# Designing a minibinder against an archaeal Toprim domain-containing protein

The target was a Toprim domain-containing protein from Archaea.

Target sequence: MGDHEKTQNRTKNNRLVADELRQHLHNMGESHILIIVEGFKDKKALANVGIANVFALDRMPLYKVVETVAKKATDCMILTDLDAEGKKLYARLNHDLQRHGVRVDNSFREFLFRHTSLRQIEGLDSYFKKI

Starting binder sequence: SEEEALFQKLVANPNKALRFAVKVVEKDPKMAKAFQAVLNADNPLEQLKAMKNFQKVIEKTAKSKEAKILGKVAKVGIKWFKETFPDQIKANQ

A model of the two together, with the target as the first chain:
Amino acid sequence: MGDHEKTQNRTKNNRLVADELRQHLHNMGESHILIIVEGFKDKKALANVGIANVFALDRMPLYKVVETVAKKATDCMILTDLDAEGKKLYARLNHDLQRHGVRVDNSFREFLFRHTSLRQIEGLDSYFKKI
Amino acid sequence: SEEEALFQKLVANPNKALRFAVKVVEKDPKMAKAFQAVLNADNPLEQLKAMKNFQKVIEKTAKSKEAKILGKVAKVGIKWFKETFPDQIKANQ
Repeated sequence: MGDHEKTQNRTKNNRLVADELRQHLHNMGESHILIIVEGFKDKKALANVGIANVFALDRMPLYKVVETVAKKATDCMILTDLDAEGKKLYARLNHDLQRHGVRVDNSFREFLFRHTSLRQIEGLDSYFKKI
Repeated sequence: SEEEALFQKLVANPNKALRFAVKVVEKDPKMAKAFQAVLNADNPLEQLKAMKNFQKVIEKTAKSKEAKILGKVAKVGIKWFKETFPDQIKANQ
């Protein structure tokens, strides 16, 4: 009884998470929001799910990243990895970008953290293909 | 013109440019192969080389207005890419 019910509920929840992930990626692909990632492999993963408006930090000094992004965008998402180091990068970028008048949209980052096991953005395309 | 308006829409939104490129290249095996190499690149230098090759393949094979517009969009993409990764590109030249 309980094992079958838990399995059915987990499968139903996985479908709901998959539908929400698909909706997030669709909306991001239809928008012109700029997405900031840590490196080239993250940029590649996003391109594989239809998102090409991506800026990779790739060891660039953060002040230069902020200057470049602020010239190009009024809105962005910060998709640094969801591990400890990525959270530190997120906090610095979030603060500096907002000081330069760039609005930061956290909705997808929060979705990934709350509802998925994905912690490395470079794995997003593999994760998406499995659902 | 309608062509100039399309070009401006594509350079303004890389996500639209990506979808447009997929539609254009799927009908031409040489363009599709070159475009796949751009998507499969593993580092910035490899991707820049693939983007330049893609642009050249488009120039050699484009017959439609859409393919010619894609060629112009690819040139803009190469310029933006170089501005994003200037140190890696310079170090390998």

All structures and effects on binding described here were computed, and none has been checked by experiment.

## 1. R19H and Q47M

In the starting binder, R19 formed a salt bridge with target E30 and a hydrogen bond to the backbone of target G29, while Q47 rested against target F40. Together, R19H and Q47M spared predicted affinity, and the starting design remained the parent. H19 made no lasting contact, M47 stayed against F40, and contacts appeared elsewhere with target H32, M60 and K72. Either the arginine contributed little or the other changes offset its loss.

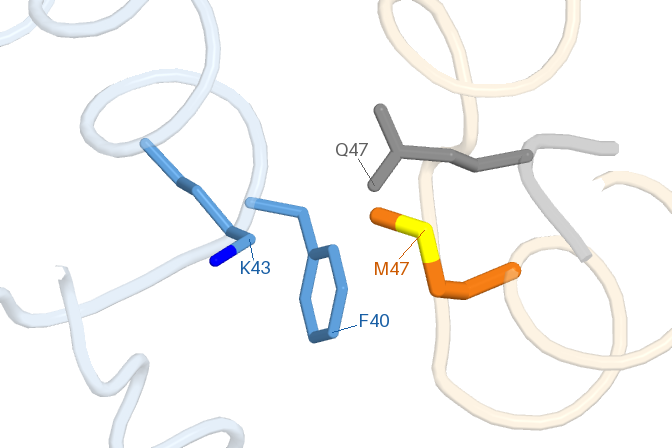
Q47M beside target F40 and K43, with the old side chain in gray, the new one in orange and target residues in blue. Each close-up shows one of several predicted models, with close polar atoms joined by dashes; the description keeps to bonds found in a majority of the models.

## 2. L18Y

Binder L18 lay against G50 and A52 in a target loop. With L18Y, the binder was predicted to hold the target about as firmly, and the parent was kept. Tyrosine retained those contacts and added a hydrogen bond to the backbone of target A47, but binder P14 lost touch with A52. The site apparently had room for a ring without rewarding it.

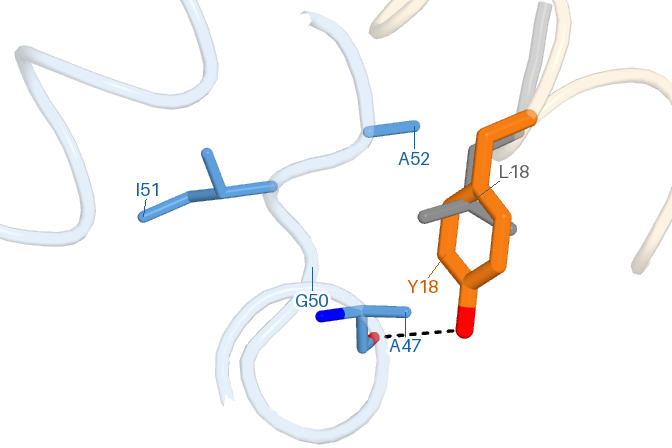
L18Y with target A47, G50, I51 and A52.

## 3. R19T

This mutant replaced only binder R19, the partner of target G29 and E30. Predicted binding under R19T was preserved, and the parent stayed the same. Threonine had no stable hold on the target, but binder K16 took up a salt bridge with E30, and contacts formed with target M60 and K72. A nearby positive charge may have covered for the arginine.

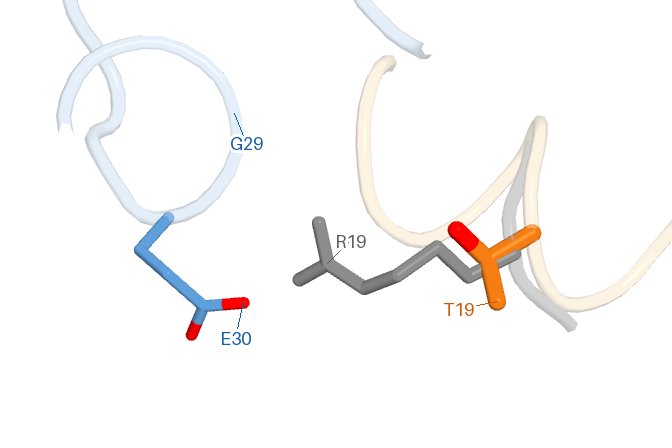
R19T near target G29 and E30.

## 4. N15L

Binder N15 sat against target G29 and hydrogen-bonded to the backbone of M28, S31, A52 and N53. For predicted binding, N15L was very harmful, and it was dropped. The mutant could not be placed reliably on the target. An asparagine amide can both donate and accept hydrogen bonds, whereas the similarly sized leucine side chain does neither, so the substitution probably removed a polar anchor.

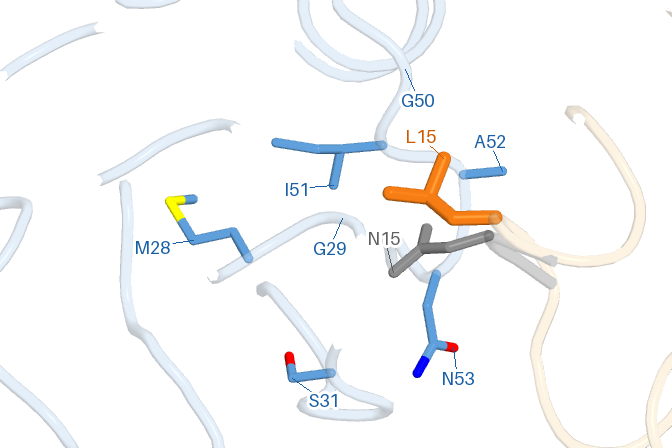
N15L overlaid on the parent's pose, with target M28, G29, S31 and G50 through N53.

## 5. F85S

F85, in a binder loop, had no consistent contact with the target. In terms of modeled binding, the F85S mutant was essentially unchanged, and it was not carried forward. Serine found no partner either, suggesting that this position contributed little in the starting design.

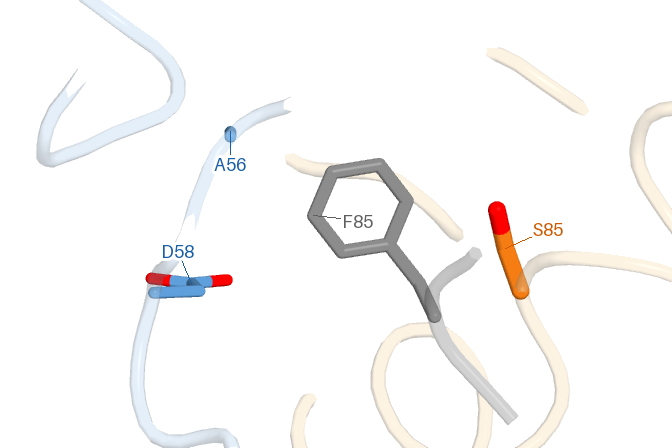
F85S near target A56 and D58.

## 6. P44A

P44, in the binder's fourth helix, leaned on target F40. The P44A substitution greatly boosted predicted affinity, and this mutant became the parent. Alanine kept the F40 contact. Nearby, target K44 gained a hydrogen bond with binder N40 and lost its salt bridge with binder D42. That exchange hardly explained so large a gain, though removing proline's rigid ring may have let the helix settle more favorably.

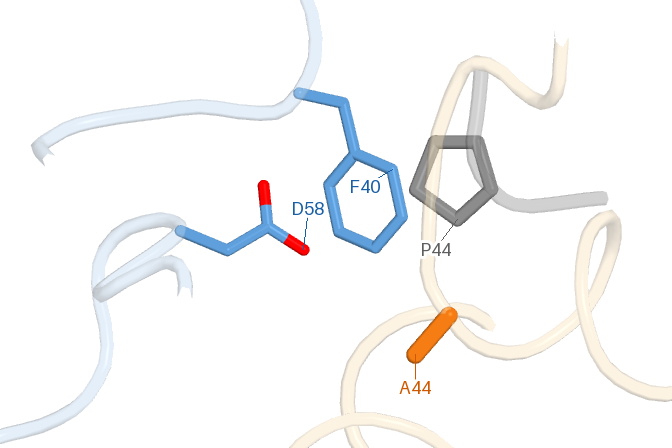
P44A with target F40 and D58.

## 7. N43D

Binder N43, in the loop just before that helix, only grazed target F40 and D58. With N43D, the binder was predicted to hold the target less firmly, so asparagine stayed. The aspartate still brushed F40 but no longer reached D58. Repulsion between the new negative charge and D58 was a plausible cause.

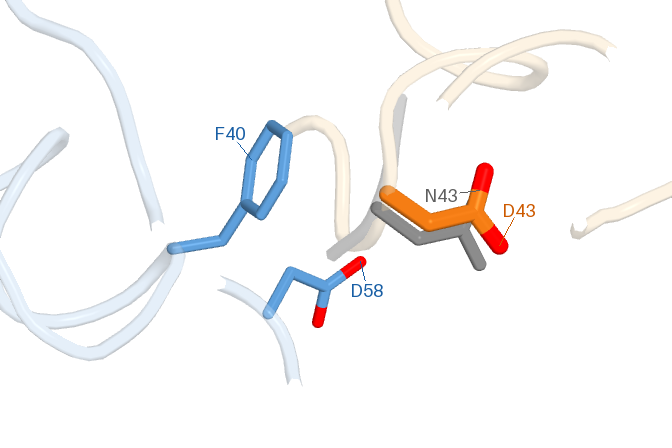
N43D beside target F40 and D58.

## 8. N15H and L18R

In this parent, binder N15 hydrogen-bonded to the target backbone at M28, G29, S31, A52 and N53, and binder L18 covered target A47, G50 and A52. Predicted binding under N15H and L18R was severely impaired, and both were discarded. No dependable arrangement of the complex emerged. Histidine may have fitted the backbone network poorly, and arginine may have brought charge onto a nonpolar patch, but their effects could not be separated.

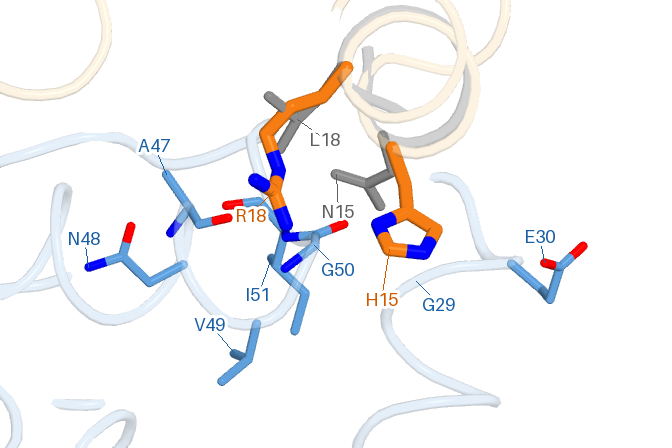
N15H and L18R overlaid on the parent's pose, with target G29, E30 and A47 through I51.

## 9. E83F and F85L

Binder E83 lightly touched target K72, while binder F85 now rested on F55 in a target strand. For predicted binding, the combination of E83F and F85L was very harmful, and the parent was retained.

F83 lay against K72, but L85 made no lasting contact. Binder Q88 also lost its hold on target A56 and M60, although contacts formed elsewhere with target K43 and T68. Losing the aromatic ring at 85, removing an acid near a lysine, or both could have been responsible.

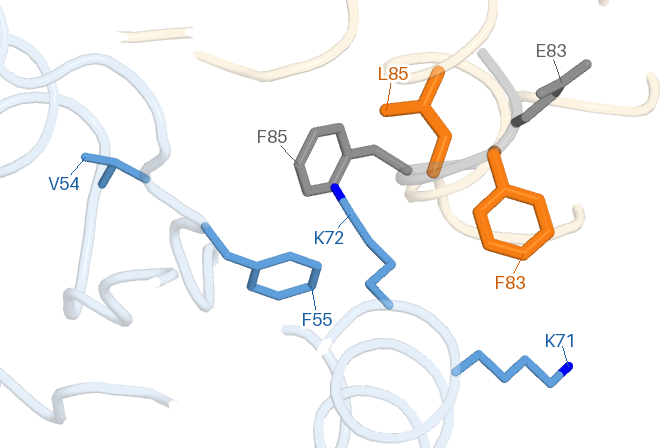
E83F and F85L with target V54, F55, K71 and K72.

## 10. L39D

L39, in the binder's third helix, made glancing contact with target K44 and A47. Binding-wise, the L39D mutant was predicted to be far weaker, and it was set aside. Aspartate only skimmed those residues and target N48. The hydrogen bond from binder N40 to K44 disappeared, while contacts formed with target F40 and D58. A carboxylate beside the nonpolar A47 probably gave up water without finding a good partner.

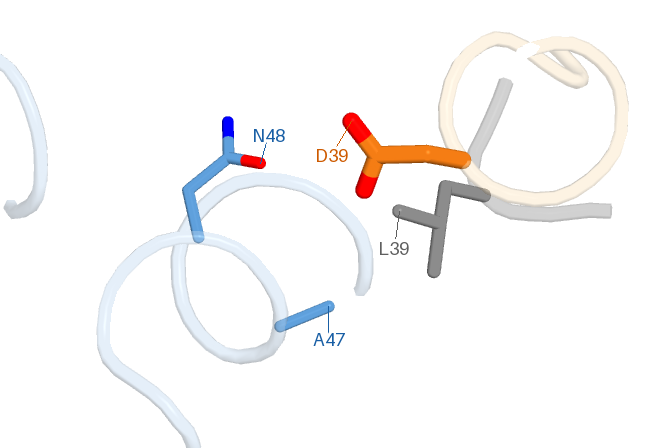
L39D near target A47 and N48.

## 11. F85Y

This substitution added a hydroxyl to binder F85, whose ring lay on target F55. F85Y boosted predicted affinity and joined P44A in the parent.

Tyrosine kept the F55 contact, reached target F40 and hydrogen-bonded to the backbone of target A56. Binder F81 also met F40, while binder Q88 and N40 lost their hydrogen bonds to target A56 and K44, respectively. The likely advantage was a single side chain that could both cover aromatic residues and satisfy a backbone group on the strand.

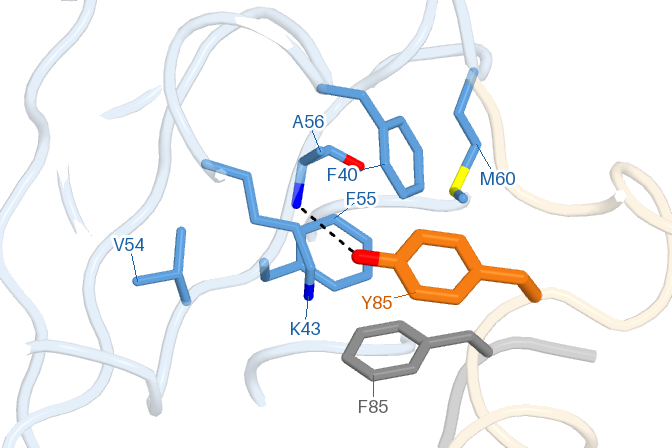
F85Y with target F40, K43, V54, F55, A56 and M60.

## 12. Q88M

Binder Q88 was now only in faint contact with target D58 and M60. With Q88M, the binder was expected to hold the target about as firmly, so the parent did not change. Methionine settled against D58, binder L18 reached target I51, and binder N40 regained its hydrogen bond to target K44. These extra contacts seemed to add little.

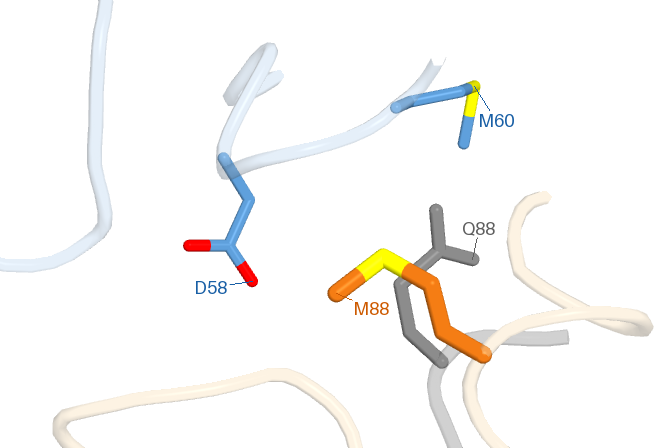
Q88M beside target D58 and M60.

## 13. L18V

Binder L18 spanned target A47, G50 and A52. Predicted binding under L18V was impaired, and leucine was kept. Valine reached only A52, and a new contact between binder Y85 and target M60 did not compensate. Since the larger tyrosine had been tolerated in the starting design, this position probably needed enough length to cover these small target residues.

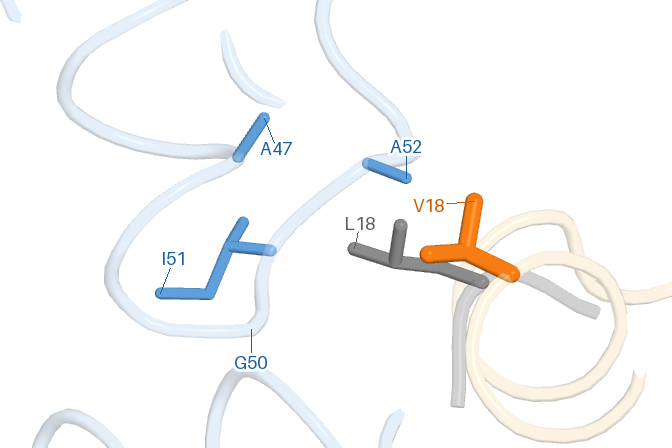
L18V with target A47, G50, I51 and A52.

## 14. A12L and N15V

Binder A12 just brushed target H32, while N15 maintained its hydrogen bonds to the target backbone. For predicted binding, pairing A12L with N15V was very harmful, and neither was kept. The model gave no trustworthy placement for the binder. A cost from A12L could not be excluded, but valine's lack of a hydrogen-bonding side chain offered an explanation consistent with the other N15 mutants.

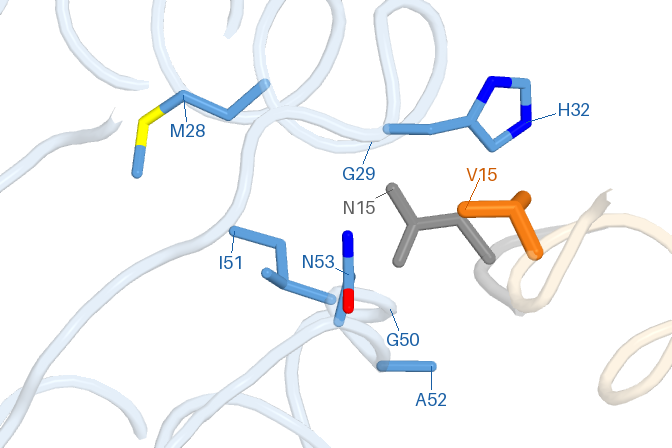
N15V with target M28, G29, H32 and G50 through N53.

## 15. N13E

N13, in a binder loop, lay against target H32. In modeled binding, the N13E mutant was about level with the parent, which was retained. Glutamate made the same contact, suggesting that this spot could accept both extra length and a negative charge.

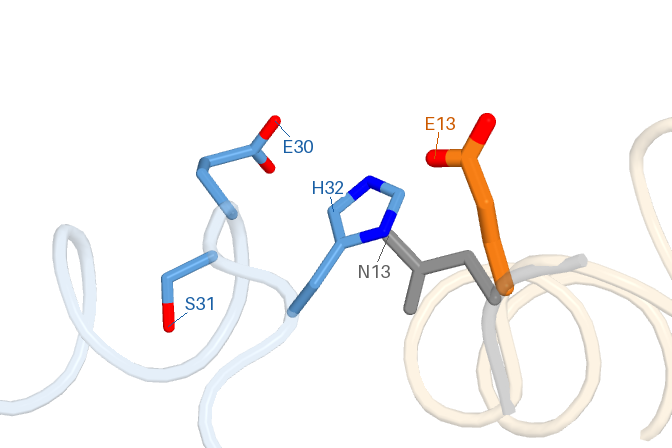
N13E near target E30, S31 and H32.

## 16. L39I and W80D

Binder L39 grazed target K44 and A47, and binder W80 made similarly slight contact with target V54 and K72. Together, L39I and W80D boosted predicted affinity, and both passed into the parent.

I39 nestled against A47, D80 formed a salt bridge with K72, and binder Y85 reached target M60. Each substitution replaced a marginal contact with a chemically well-matched one, so either could have helped, but neither was tried alone.

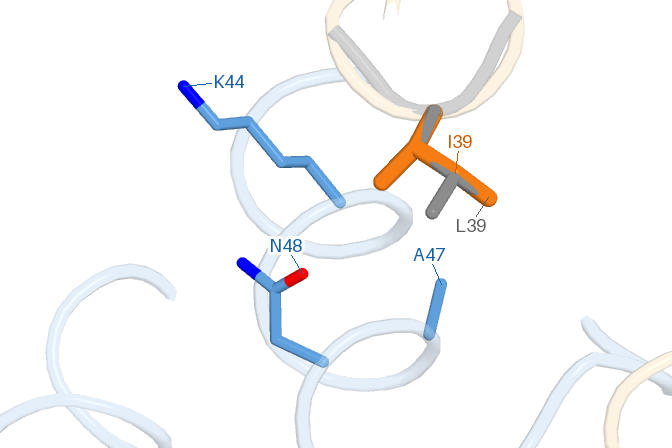
L39I with target K44, A47 and N48.

## 17. N13G

This mutant removed the side chain of binder N13, which still rested on target H32. With N13G, the binder was predicted to hold the target about as firmly, and the parent was kept. Glycine retained only a trace of the contact. Taken with N13E, this suggested that the side chain here mattered little.

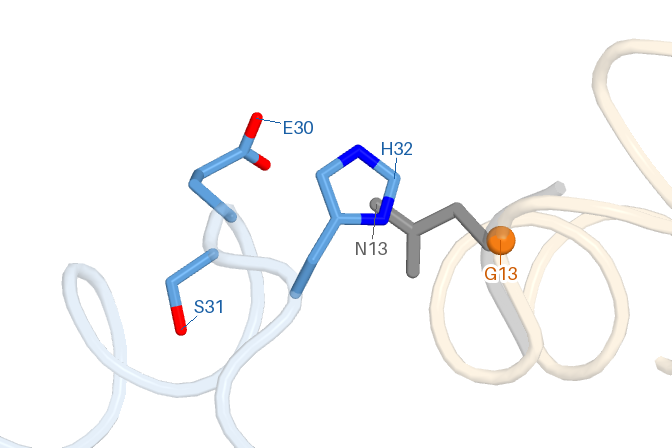
N13G beside target E30, S31 and H32.

## 18. F81E

F81, in the binder's fifth helix, lay against target F40. Predicted binding under F81E was preserved, and phenylalanine stayed. Glutamate only skirted target F40 and K43. The ring may have been dispensable because binder A44, Q47 and Y85 also contacted F40 in the parent.

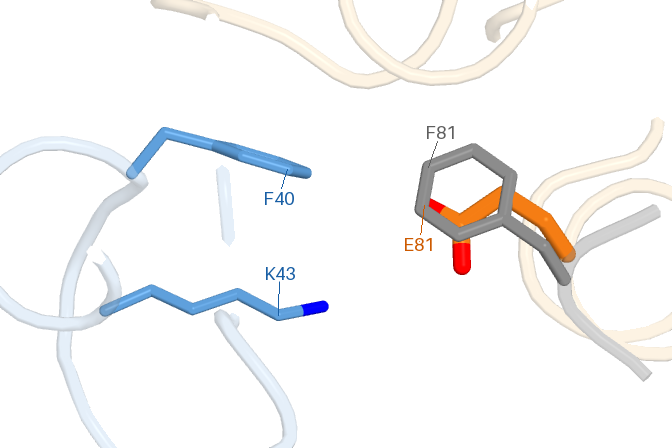
F81E with target F40 and K43.

## What the predictions favored

The best design was the mutant from step 16, carrying L39I, P44A, W80D and F85Y. Its predicted binding was far better than that of the starting binder, and its interface was modeled with confidence.

Final binder sequence: SEEEALFQKLVANPNKALRFAVKVVEKDPKMAKAFQAVINADNALEQLKAMKNFQKVIEKTAKSKEAKILGKVAKVGIKDFKETYPDQIKANQ

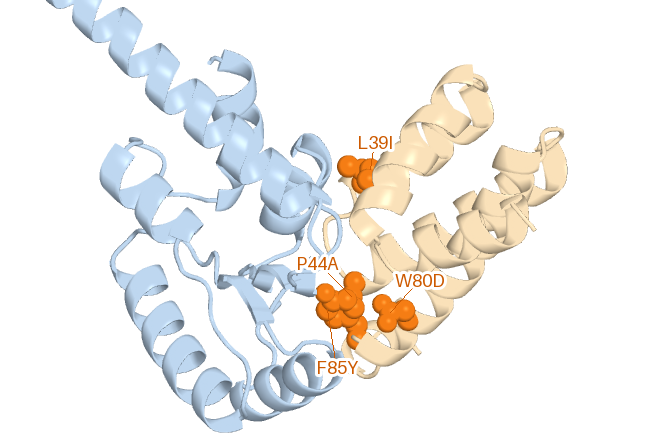
The final complex, with the target in pale blue, the binder in pale orange and side chains that differ from the start as orange spheres.

Above all, the predictions favored asparagine at binder position 15, where its amide linked the target backbone around G29 and A52. Every mutant that replaced it, alone or alongside another substitution, fared far worse. Beside that anchor, position 18 was best served by a side chain with the reach of leucine or tyrosine.

Around target F40, the models preferred alanine to proline at binder position 44. At position 85 they favored tyrosine, with its ring against target F40, F55 and M60 and a hydrogen bond to the A56 backbone. Isoleucine at 39 and aspartate at 80 were favored as a pair, offering a nonpolar surface to target A47 and a negative charge to target K72. Binder positions 13, 19, 47, 81 and 88 tolerated the substitutions tried.

Besides replacing N15, the changes to avoid in these predictions were shortening L18 to valine, placing aspartate at binder position 39 or 43, and combining E83F with F85L.